# Editing a helical minibinder against a Sphingomonas regulator

The target is a putative transcriptional regulator from Sphingomonas, possibly a single domain of it. The site spans a helical patch around Gly35, Phe39 and Tyr49, loops carrying Arg31, Thr33, Arg45 and Arg72, and the strand residue Phe75.

Target sequence: MKRLHTFPDSEVPLPTEAELEILKVIWEQGRSTVGSAHFDLNEQRTRGYTTVLKLMQVMLAKGLLTRVDSQRTHFYLPSVTEKQVRTAYVAEITRKLFGGSLFGLASFALSLTPTDEEIDDIRAILDTHDDTVSSPDG

Starting binder: SLLEEAKRHLEEFEEALEEMEEDEEVDEEIVQDLLGAVQALKDAINEFEDAIEEDEEPSEADVRYFRRQVRKYVRGARRLIRRAQ

The 85-residue binder meets the target mainly through helix 2, with help from helix 3. Each step modifies the baseline, the best design so far. All structures and binding effects here come from computational prediction, not laboratory measurement.

## 1. Glu29→Asp + Ala37→Ser

The binder's Glu29 forms a salt bridge with target Arg45, and its Ala37 rests against target Phe39. After these changes, the binder is predicted to hold the target far more loosely than the baseline does. No reliable complex emerges. A shorter acid may reach the arginine poorly, or a hydroxyl may suit the aromatic ring less than a methyl does.

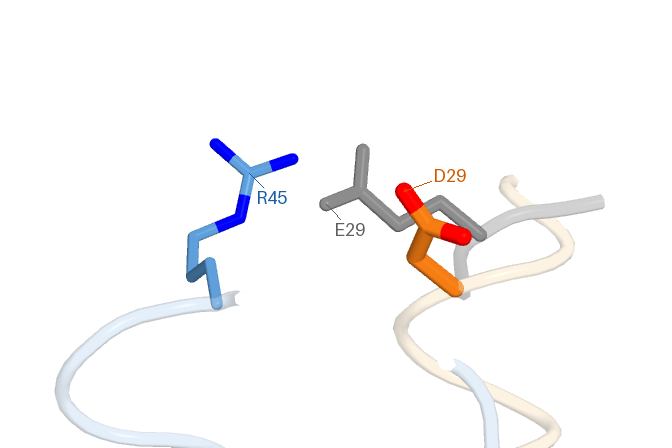
Glu29→Asp near Arg45, overlaid on the earlier design's pose, with the old side chain gray, the new one orange and target residues blue. These views use one predicted model apiece and draw its polar contacts as dashes; the text counts only contacts that most of the models share.

## 2. Gln32→Asp + Glu47→Leu

Binder Gln32 lies against target Gly48 and hydrogen-bonds to the Tyr49 and Thr50 backbone and the Thr50 side chain. Binder Glu47 pairs with target Arg31 and touches Phe75. Modelled in complex, this variant appears to bind more weakly. Asp32 keeps the backbone bonds but misses the Thr50 hydroxyl, while Leu47 keeps Phe75 but cannot form the salt bridge. Either loss could matter.

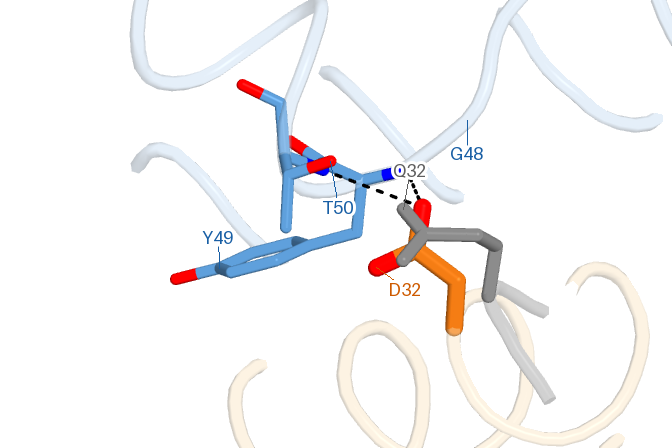
Gln32→Asp with target Gly48, Tyr49 and Thr50.

## 3. Gly36→Ser + Gln39→Met

Binder Gly36 grazes target Gly35, His38 and Tyr49, while binder Gln39 leans on Gly35 and Tyr49. The predicted verdict is much worse, with no dependable binding arrangement. Glycine lets helices approach closely, so even serine might crowd this spot, though its effect is not separated from methionine's.

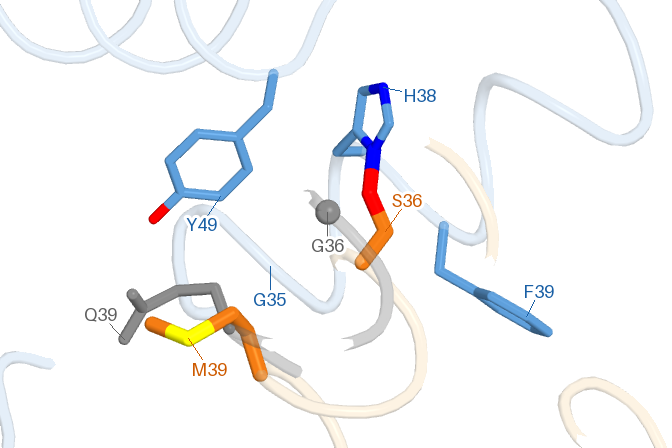
Gly36→Ser + Gln39→Met with target Gly35, His38, Phe39 and Tyr49.

## 4. Glu29→Ser + Asn46→Lys

Binder Glu29 pairs with target Arg45, and binder Asn46 sits against target Arg72. Predicted affinity roughly matches the baseline, which stays in place. Ser29 makes no lasting contact, Lys46 still touches Arg72, and binder Asp50 loses its bond to that arginine's backbone. The salt bridge from position 29 looks dispensable, so its loss is an unlikely explanation for step 1.

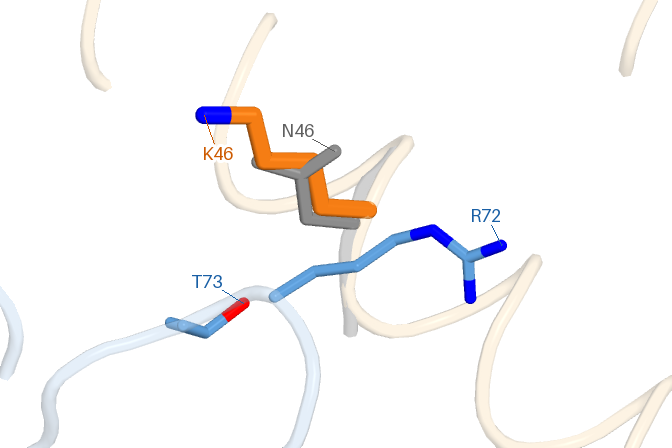
Asn46→Lys with target Arg72 and Thr73.

## 5. Asp33→Glu + Leu35→Glu + Glu49→Asp

On the binder, Asp33 skims target His38 and Asn42, Leu35 lies against target Tyr49, and Glu49 forms a salt bridge with target Arg72. Together, the changes reduce predicted binding, and the complex is too uncertain to read. Putting a charge where leucine meets an aromatic ring is one plausible cost.

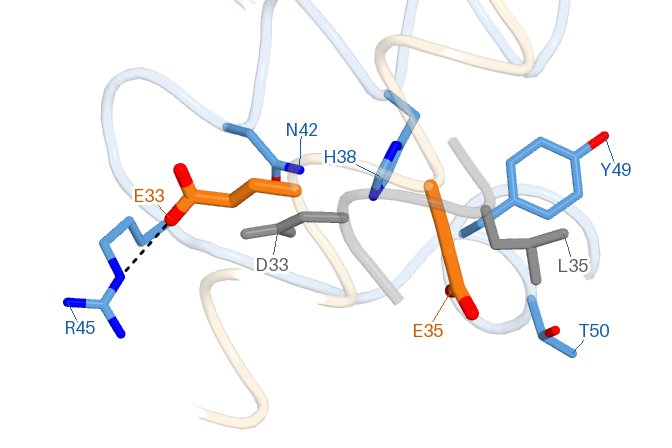
Asp33→Glu + Leu35→Glu with target His38, Asn42, Arg45, Tyr49 and Thr50.

## 6. Ala37→Ile + Asp43→Gln

Binder Ala37 touches target Phe39, and binder Asp43 hydrogen-bonds to target Thr33. The variant is expected to engage the target far less strongly than the baseline, and it finds no convincing placement. Both replacements for Ala37 are larger and accompany large losses, hinting at limited room beside Phe39, although neither is tested alone.

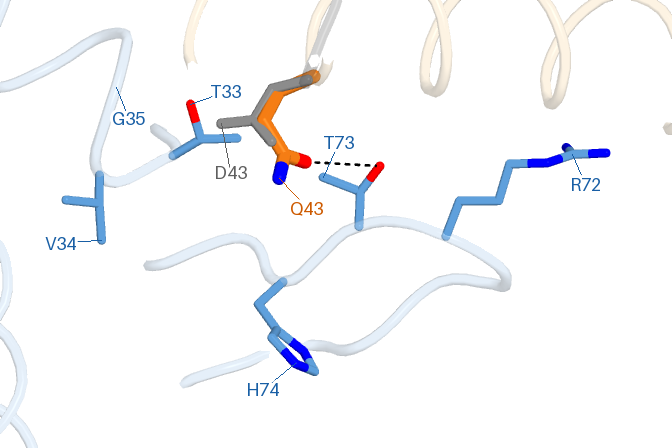
Asp43→Gln with target Thr33, Gly35, Arg72 and Thr73.

## 7. Gln32→Glu + Glu49→Val

Binder Gln32 bonds to target Tyr49 and Thr50, while binder Glu49 pairs with target Arg72. With both changed, the predicted grip is much looser, and the model cannot settle on a complex. Glutamate lacks the amide's hydrogen-bond donor. Valine gives up a salt bridge and is also a poorer helix former.

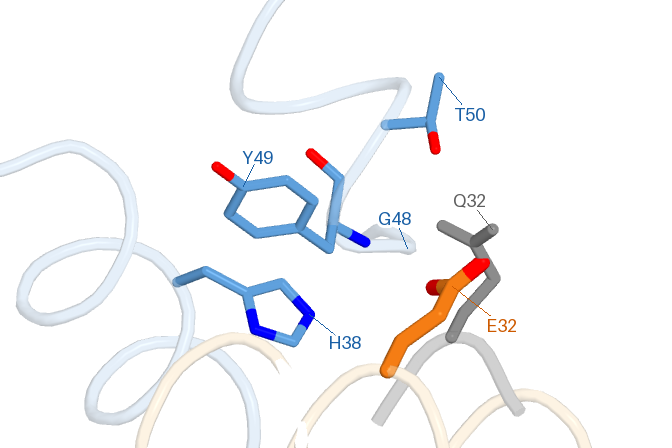
Gln32→Glu, overlaid on the earlier design's pose, with target His38, Gly48, Tyr49 and Thr50.

## 8. Gln32→Leu + Asp33→Lys + Glu53→Leu

Besides binder Gln32, with its bonds to target Tyr49 and Thr50, this step alters Asp33, close to target Asn42, and Glu53, paired with target Arg72. The modelled variant looks like a far weaker binder, with no trustworthy interface. Leucine side chains can supply neither hydrogen bonds nor salt bridges, and the binder loses negative charge opposite an arginine-rich site.

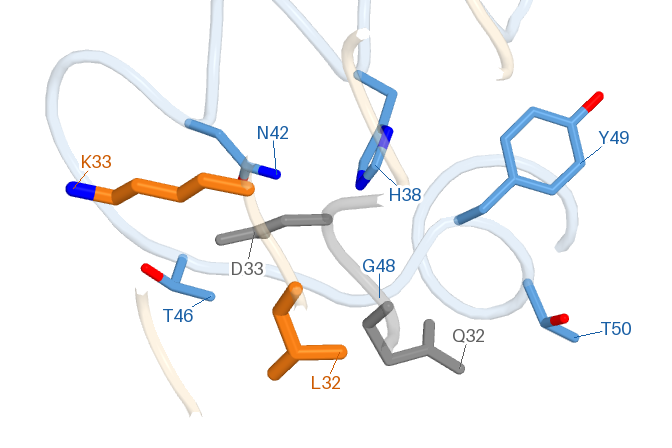
Gln32→Leu + Asp33→Lys with target His38, Asn42, Gly48, Tyr49 and Thr50.

## 9. Glu29→Ser + Glu53→Asp

The binder's Glu29 and Glu53 form salt bridges with target Arg45 and Arg72, respectively. The prediction comes out better, and both changes enter the baseline. Ser29 again has no stable partner, while Asp53 preserves the link to Arg72. A shorter, less flexible acid may hold that arginine more economically. Step 4, which also includes Ser29, shows no gain, pointing toward Asp53 without isolating it.

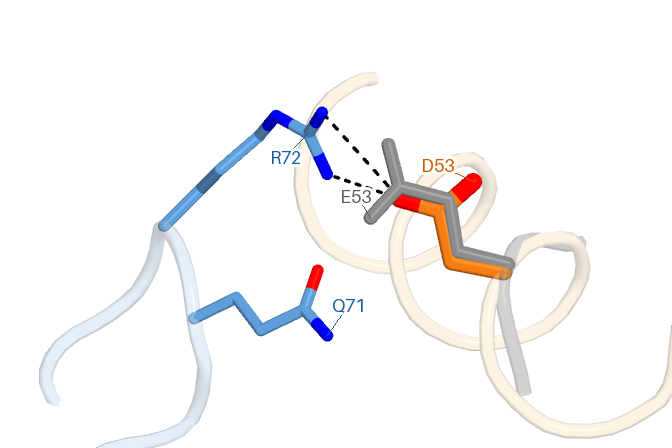
Glu53→Asp with target Gln71 and Arg72.

## 10. Gln32→Leu + Glu47→Leu + Arg83→Trp

Binder Gln32 bonds to target Tyr49 and Thr50, Glu47 meets target Arg31 and Phe75, and Arg83, in helix 3, sits near the like charge of target Arg45. Predicted affinity falls sharply. Leu32 disengages, Leu47 touches target Thr73 and Phe75 without the salt bridge, and Trp83 only brushes Arg45. Binder Leu35 also leaves target Tyr49. These losses apparently outweigh any relief from repulsion and the new contacts at binder positions 43, 46 and 50.

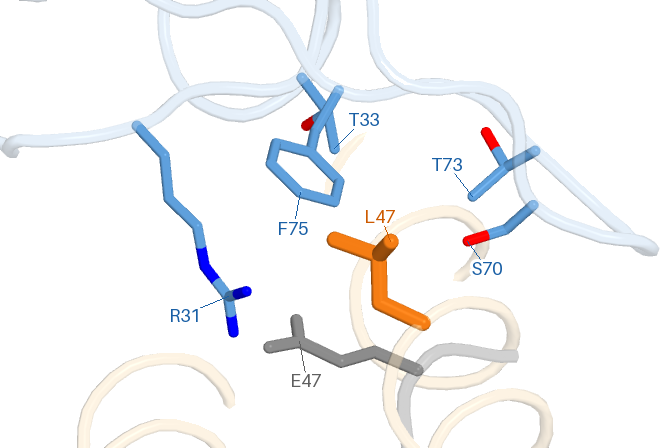
Glu47→Leu with target Arg31, Thr73 and Phe75.

## 11. Gln32→Arg + Asp53→Ala

Binder Gln32 fits against target Gly48 and bonds to Tyr49 and Thr50, while binder Asp53 pairs with target Arg72. The changes greatly reduce predicted binding and leave the binder's position unresolved. Arginine is bulky and its side chain cannot accept hydrogen bonds, and alanine removes a salt bridge, so both ends of the interface may suffer.

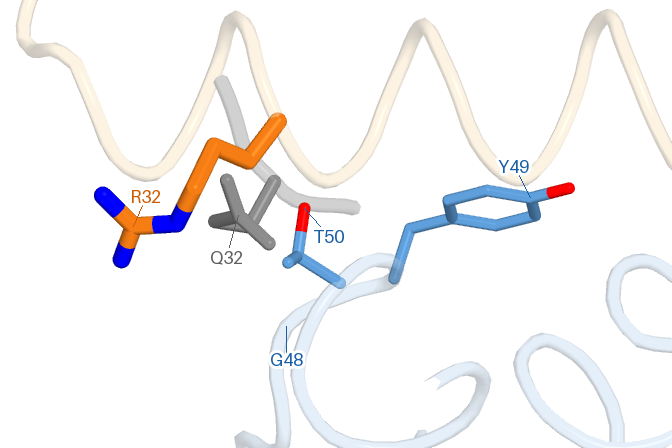
Gln32→Arg with target Gly48, Tyr49 and Thr50.

## 12. Asp33→Glu + Gly36→Ala + Asn46→Arg

In this baseline, binder Asp33 touches target Asn42 and pairs with Arg45. Binder Gly36 lies close to target Gly35, His38 and Tyr49, and Asn46 meets target Arg72. The variant is predicted to engage far less strongly, with no credible docking. Arg46 could repel Arg72, but step 4 tolerates lysine there. Crowding at position 36 would fit both this step and step 3.

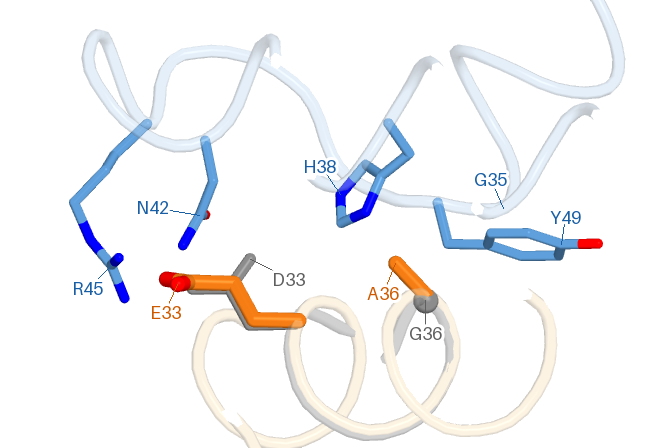
Gly36→Ala + Asp33→Glu, overlaid on the earlier design's pose, with target Gly35, His38, Asn42, Arg45 and Tyr49.

## 13. Glu19→Ala + Gln39→Met + Phe48→Tyr

Binder Gln39 rests on target Tyr49, whereas Glu19, in helix 1, and Phe48 have no regular target contact. After these changes, the binder is predicted to hold on more tightly, and all three are carried forward. Met39 stays against Tyr49, while Ala19 and Tyr48 remain outside the interface. Methionine's flexible, nonpolar chain may suit the ring, but the contacts do not reveal which change helps. The result also casts more suspicion on Ser36 in step 3.

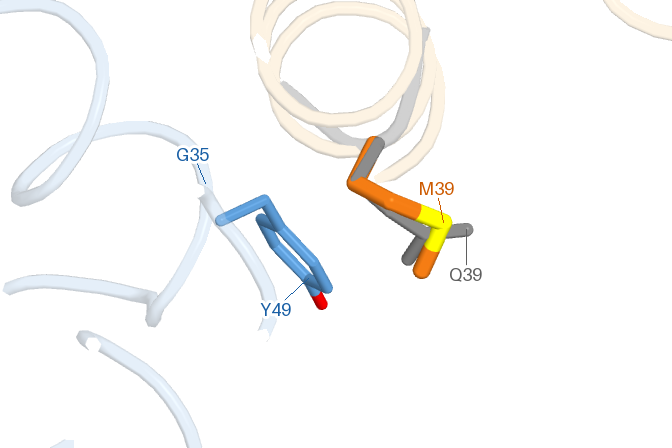
Gln39→Met with target Gly35 and Tyr49.

## 14. Asp43→Gln + Leu80→Tyr

Binder Asp43 bonds to target Thr33 and touches Thr73, and Leu80, in helix 3, just reaches target Arg45. The modelled variant appears to bind more strongly and becomes the baseline. Gln43 keeps Thr33, leaves Thr73 and adds a hydrogen bond to the target's Gly35 backbone. Tyr80 bonds to target Asn42, and binder Asn46 gains a bond to the Arg72 backbone. This wider polar network may explain the gain. Since Gln43 is compatible here, Ile37 looks the likelier problem in step 6.

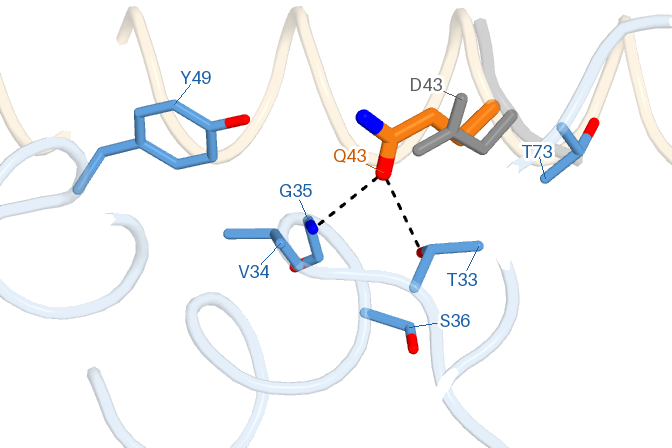
Asp43→Gln with target Thr33, Gly35, Tyr49 and Thr73.

## 15. Leu35→Val + Glu47→Asn + Arg83→Asn

Binder Leu35 lies on target Tyr49, Glu47 meets target Arg31 and Phe75, and Arg83 has no persistent partner. The computed verdict is much worse. Val35 still touches Tyr49 and Asn83 stays free. Asn47 keeps Phe75 and gains a backbone hydrogen bond with target Thr73, but loses Arg31. Binder Gln43 gains a bond to Tyr49, yet Gln32 loses its bonds to Thr50 and Asn46 its bond to Arg72, suggesting that the whole helix sits less well.

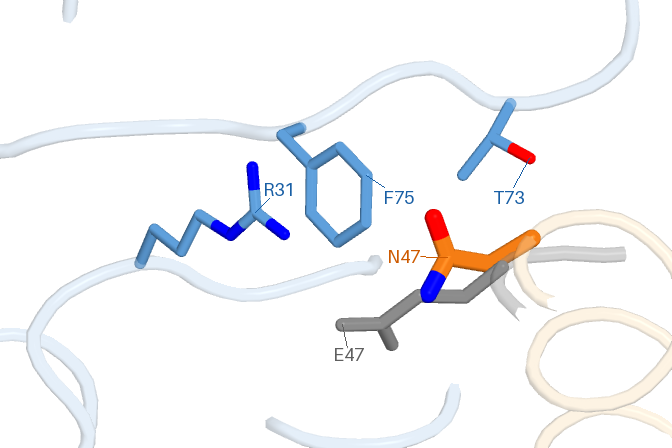
Glu47→Asn with target Arg31, Thr73 and Phe75.

## 16. Asp33→Gln + Gln43→Asp + Glu47→Tyr

Binder Asp33 engages target Asn42 and Arg45, Gln43 bonds to Thr33 and Gly35, and Glu47 meets Arg31 and Phe75. Predicted affinity drops below the baseline. Gln33 and Tyr47 retain Asn42 and Phe75, respectively, but lose the salt bridges, a likely cost. Binder Gln32 also slips from target Gly48 and Thr50 toward Thr46. Asp43 makes the same contacts as glutamine, so the Gly35 bond does not require the amide.

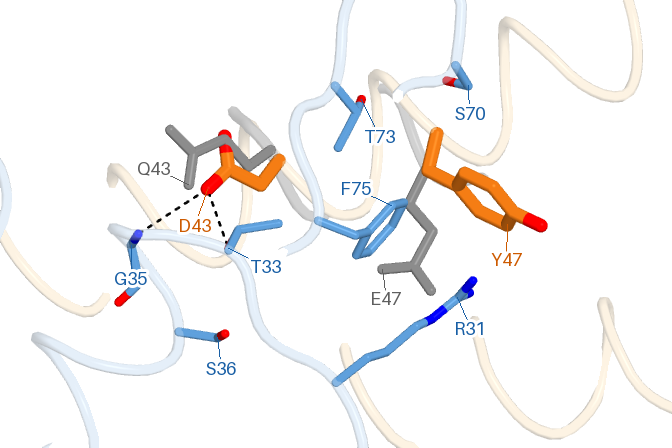
Gln43→Asp + Glu47→Tyr with target Arg31, Thr33, Gly35 and Phe75.

## 17. Gln32→Met + Glu47→Arg

Binder Gln32 bonds to target Tyr49 and Thr50, and binder Glu47 pairs with target Arg31 beside Phe75. In this binder, the changes severely reduce predicted binding, and no well-defined complex forms. Methionine cannot reproduce the amide's bonding, while Arg47 would face a like charge in Arg31.

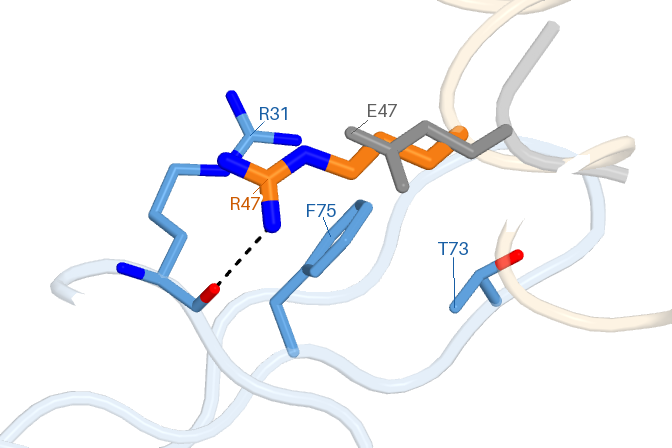
Glu47→Arg with target Arg31, Thr73 and Phe75.

## 18. Gln32→Glu + Asp33→Met

Binder Gln32 touches target Gly48 and bonds to Tyr49 and Thr50, and neighbouring Asp33 engages target Asn42 and Arg45. The variant is expected to engage less strongly than the baseline. Glu32 preserves the hydrogen bonds, though it packs less against Thr50, and binder Asp50 gains a bond to target Thr73. Met33 rests on target His38, abandoning Asn42 and Arg45. That lost polar pairing may account for the decline, although the new charge at position 32 could contribute.

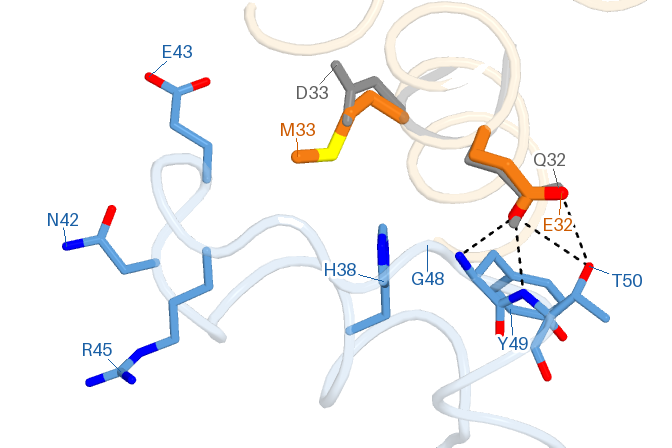
Gln32→Glu + Asp33→Met with target His38, Asn42, Arg45, Gly48, Tyr49 and Thr50.

## The resulting design

The best design comes from step 14 and carries Glu19→Ala + Glu29→Ser + Gln39→Met + Asp43→Gln + Phe48→Tyr + Glu53→Asp + Leu80→Tyr. It is predicted to bind far better than the start, with a confidently modelled interface in which binder Ser29 now hydrogen-bonds to target Arg45.

Final binder: SLLEEAKRHLEEFEEALEAMEEDEEVDESIVQDLLGAVMALKQAINEYEDAIDEDEEPSEADVRYFRRQVRKYVRGARRYIRRAQ

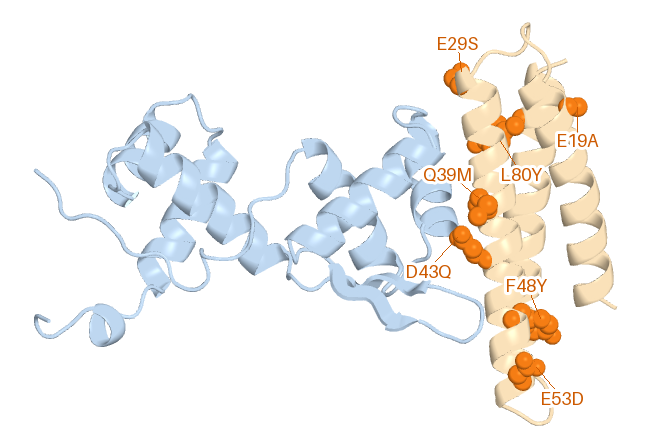
The whole final complex, with the target pale blue, the binder pale orange and side chains that differ from the start as orange spheres.

## What this target wants

Because changes come in groups, preferences at individual positions remain inferences. The predictions favor acids opposite the target's arginines: binder Asp33 at Arg45, Glu47 at Arg31, and Glu49, Asp50 and Asp53 around Arg72. They also favor hydrogen-bonding side chains: binder Gln32 at target Tyr49 and Thr50, Gln43 at Thr33 and Gly35, Asn46 at Arg72, and Tyr80 at Asn42. Every variant replacing Gln32, Asp33 or Glu47 fares worse, whereas position 29 needs no charge.

In the middle of helix 2, the models favor small residues, with binder Gly36 and Ala40 near target Gly35 and Ala37 against Phe39. Nonpolar Leu35 and Met39 cover target Tyr49. From helix 3, binder Lys72 and Tyr73 flank target Phe39, and Lys72 pairs with Asp40, although these positions, like Ala40, go untested.

The predictions argue against enlarging positions 36 and 37, putting a charge at 35, or trading the polar contacts at 32, 33 and 47 for hydrophobic or positively charged side chains.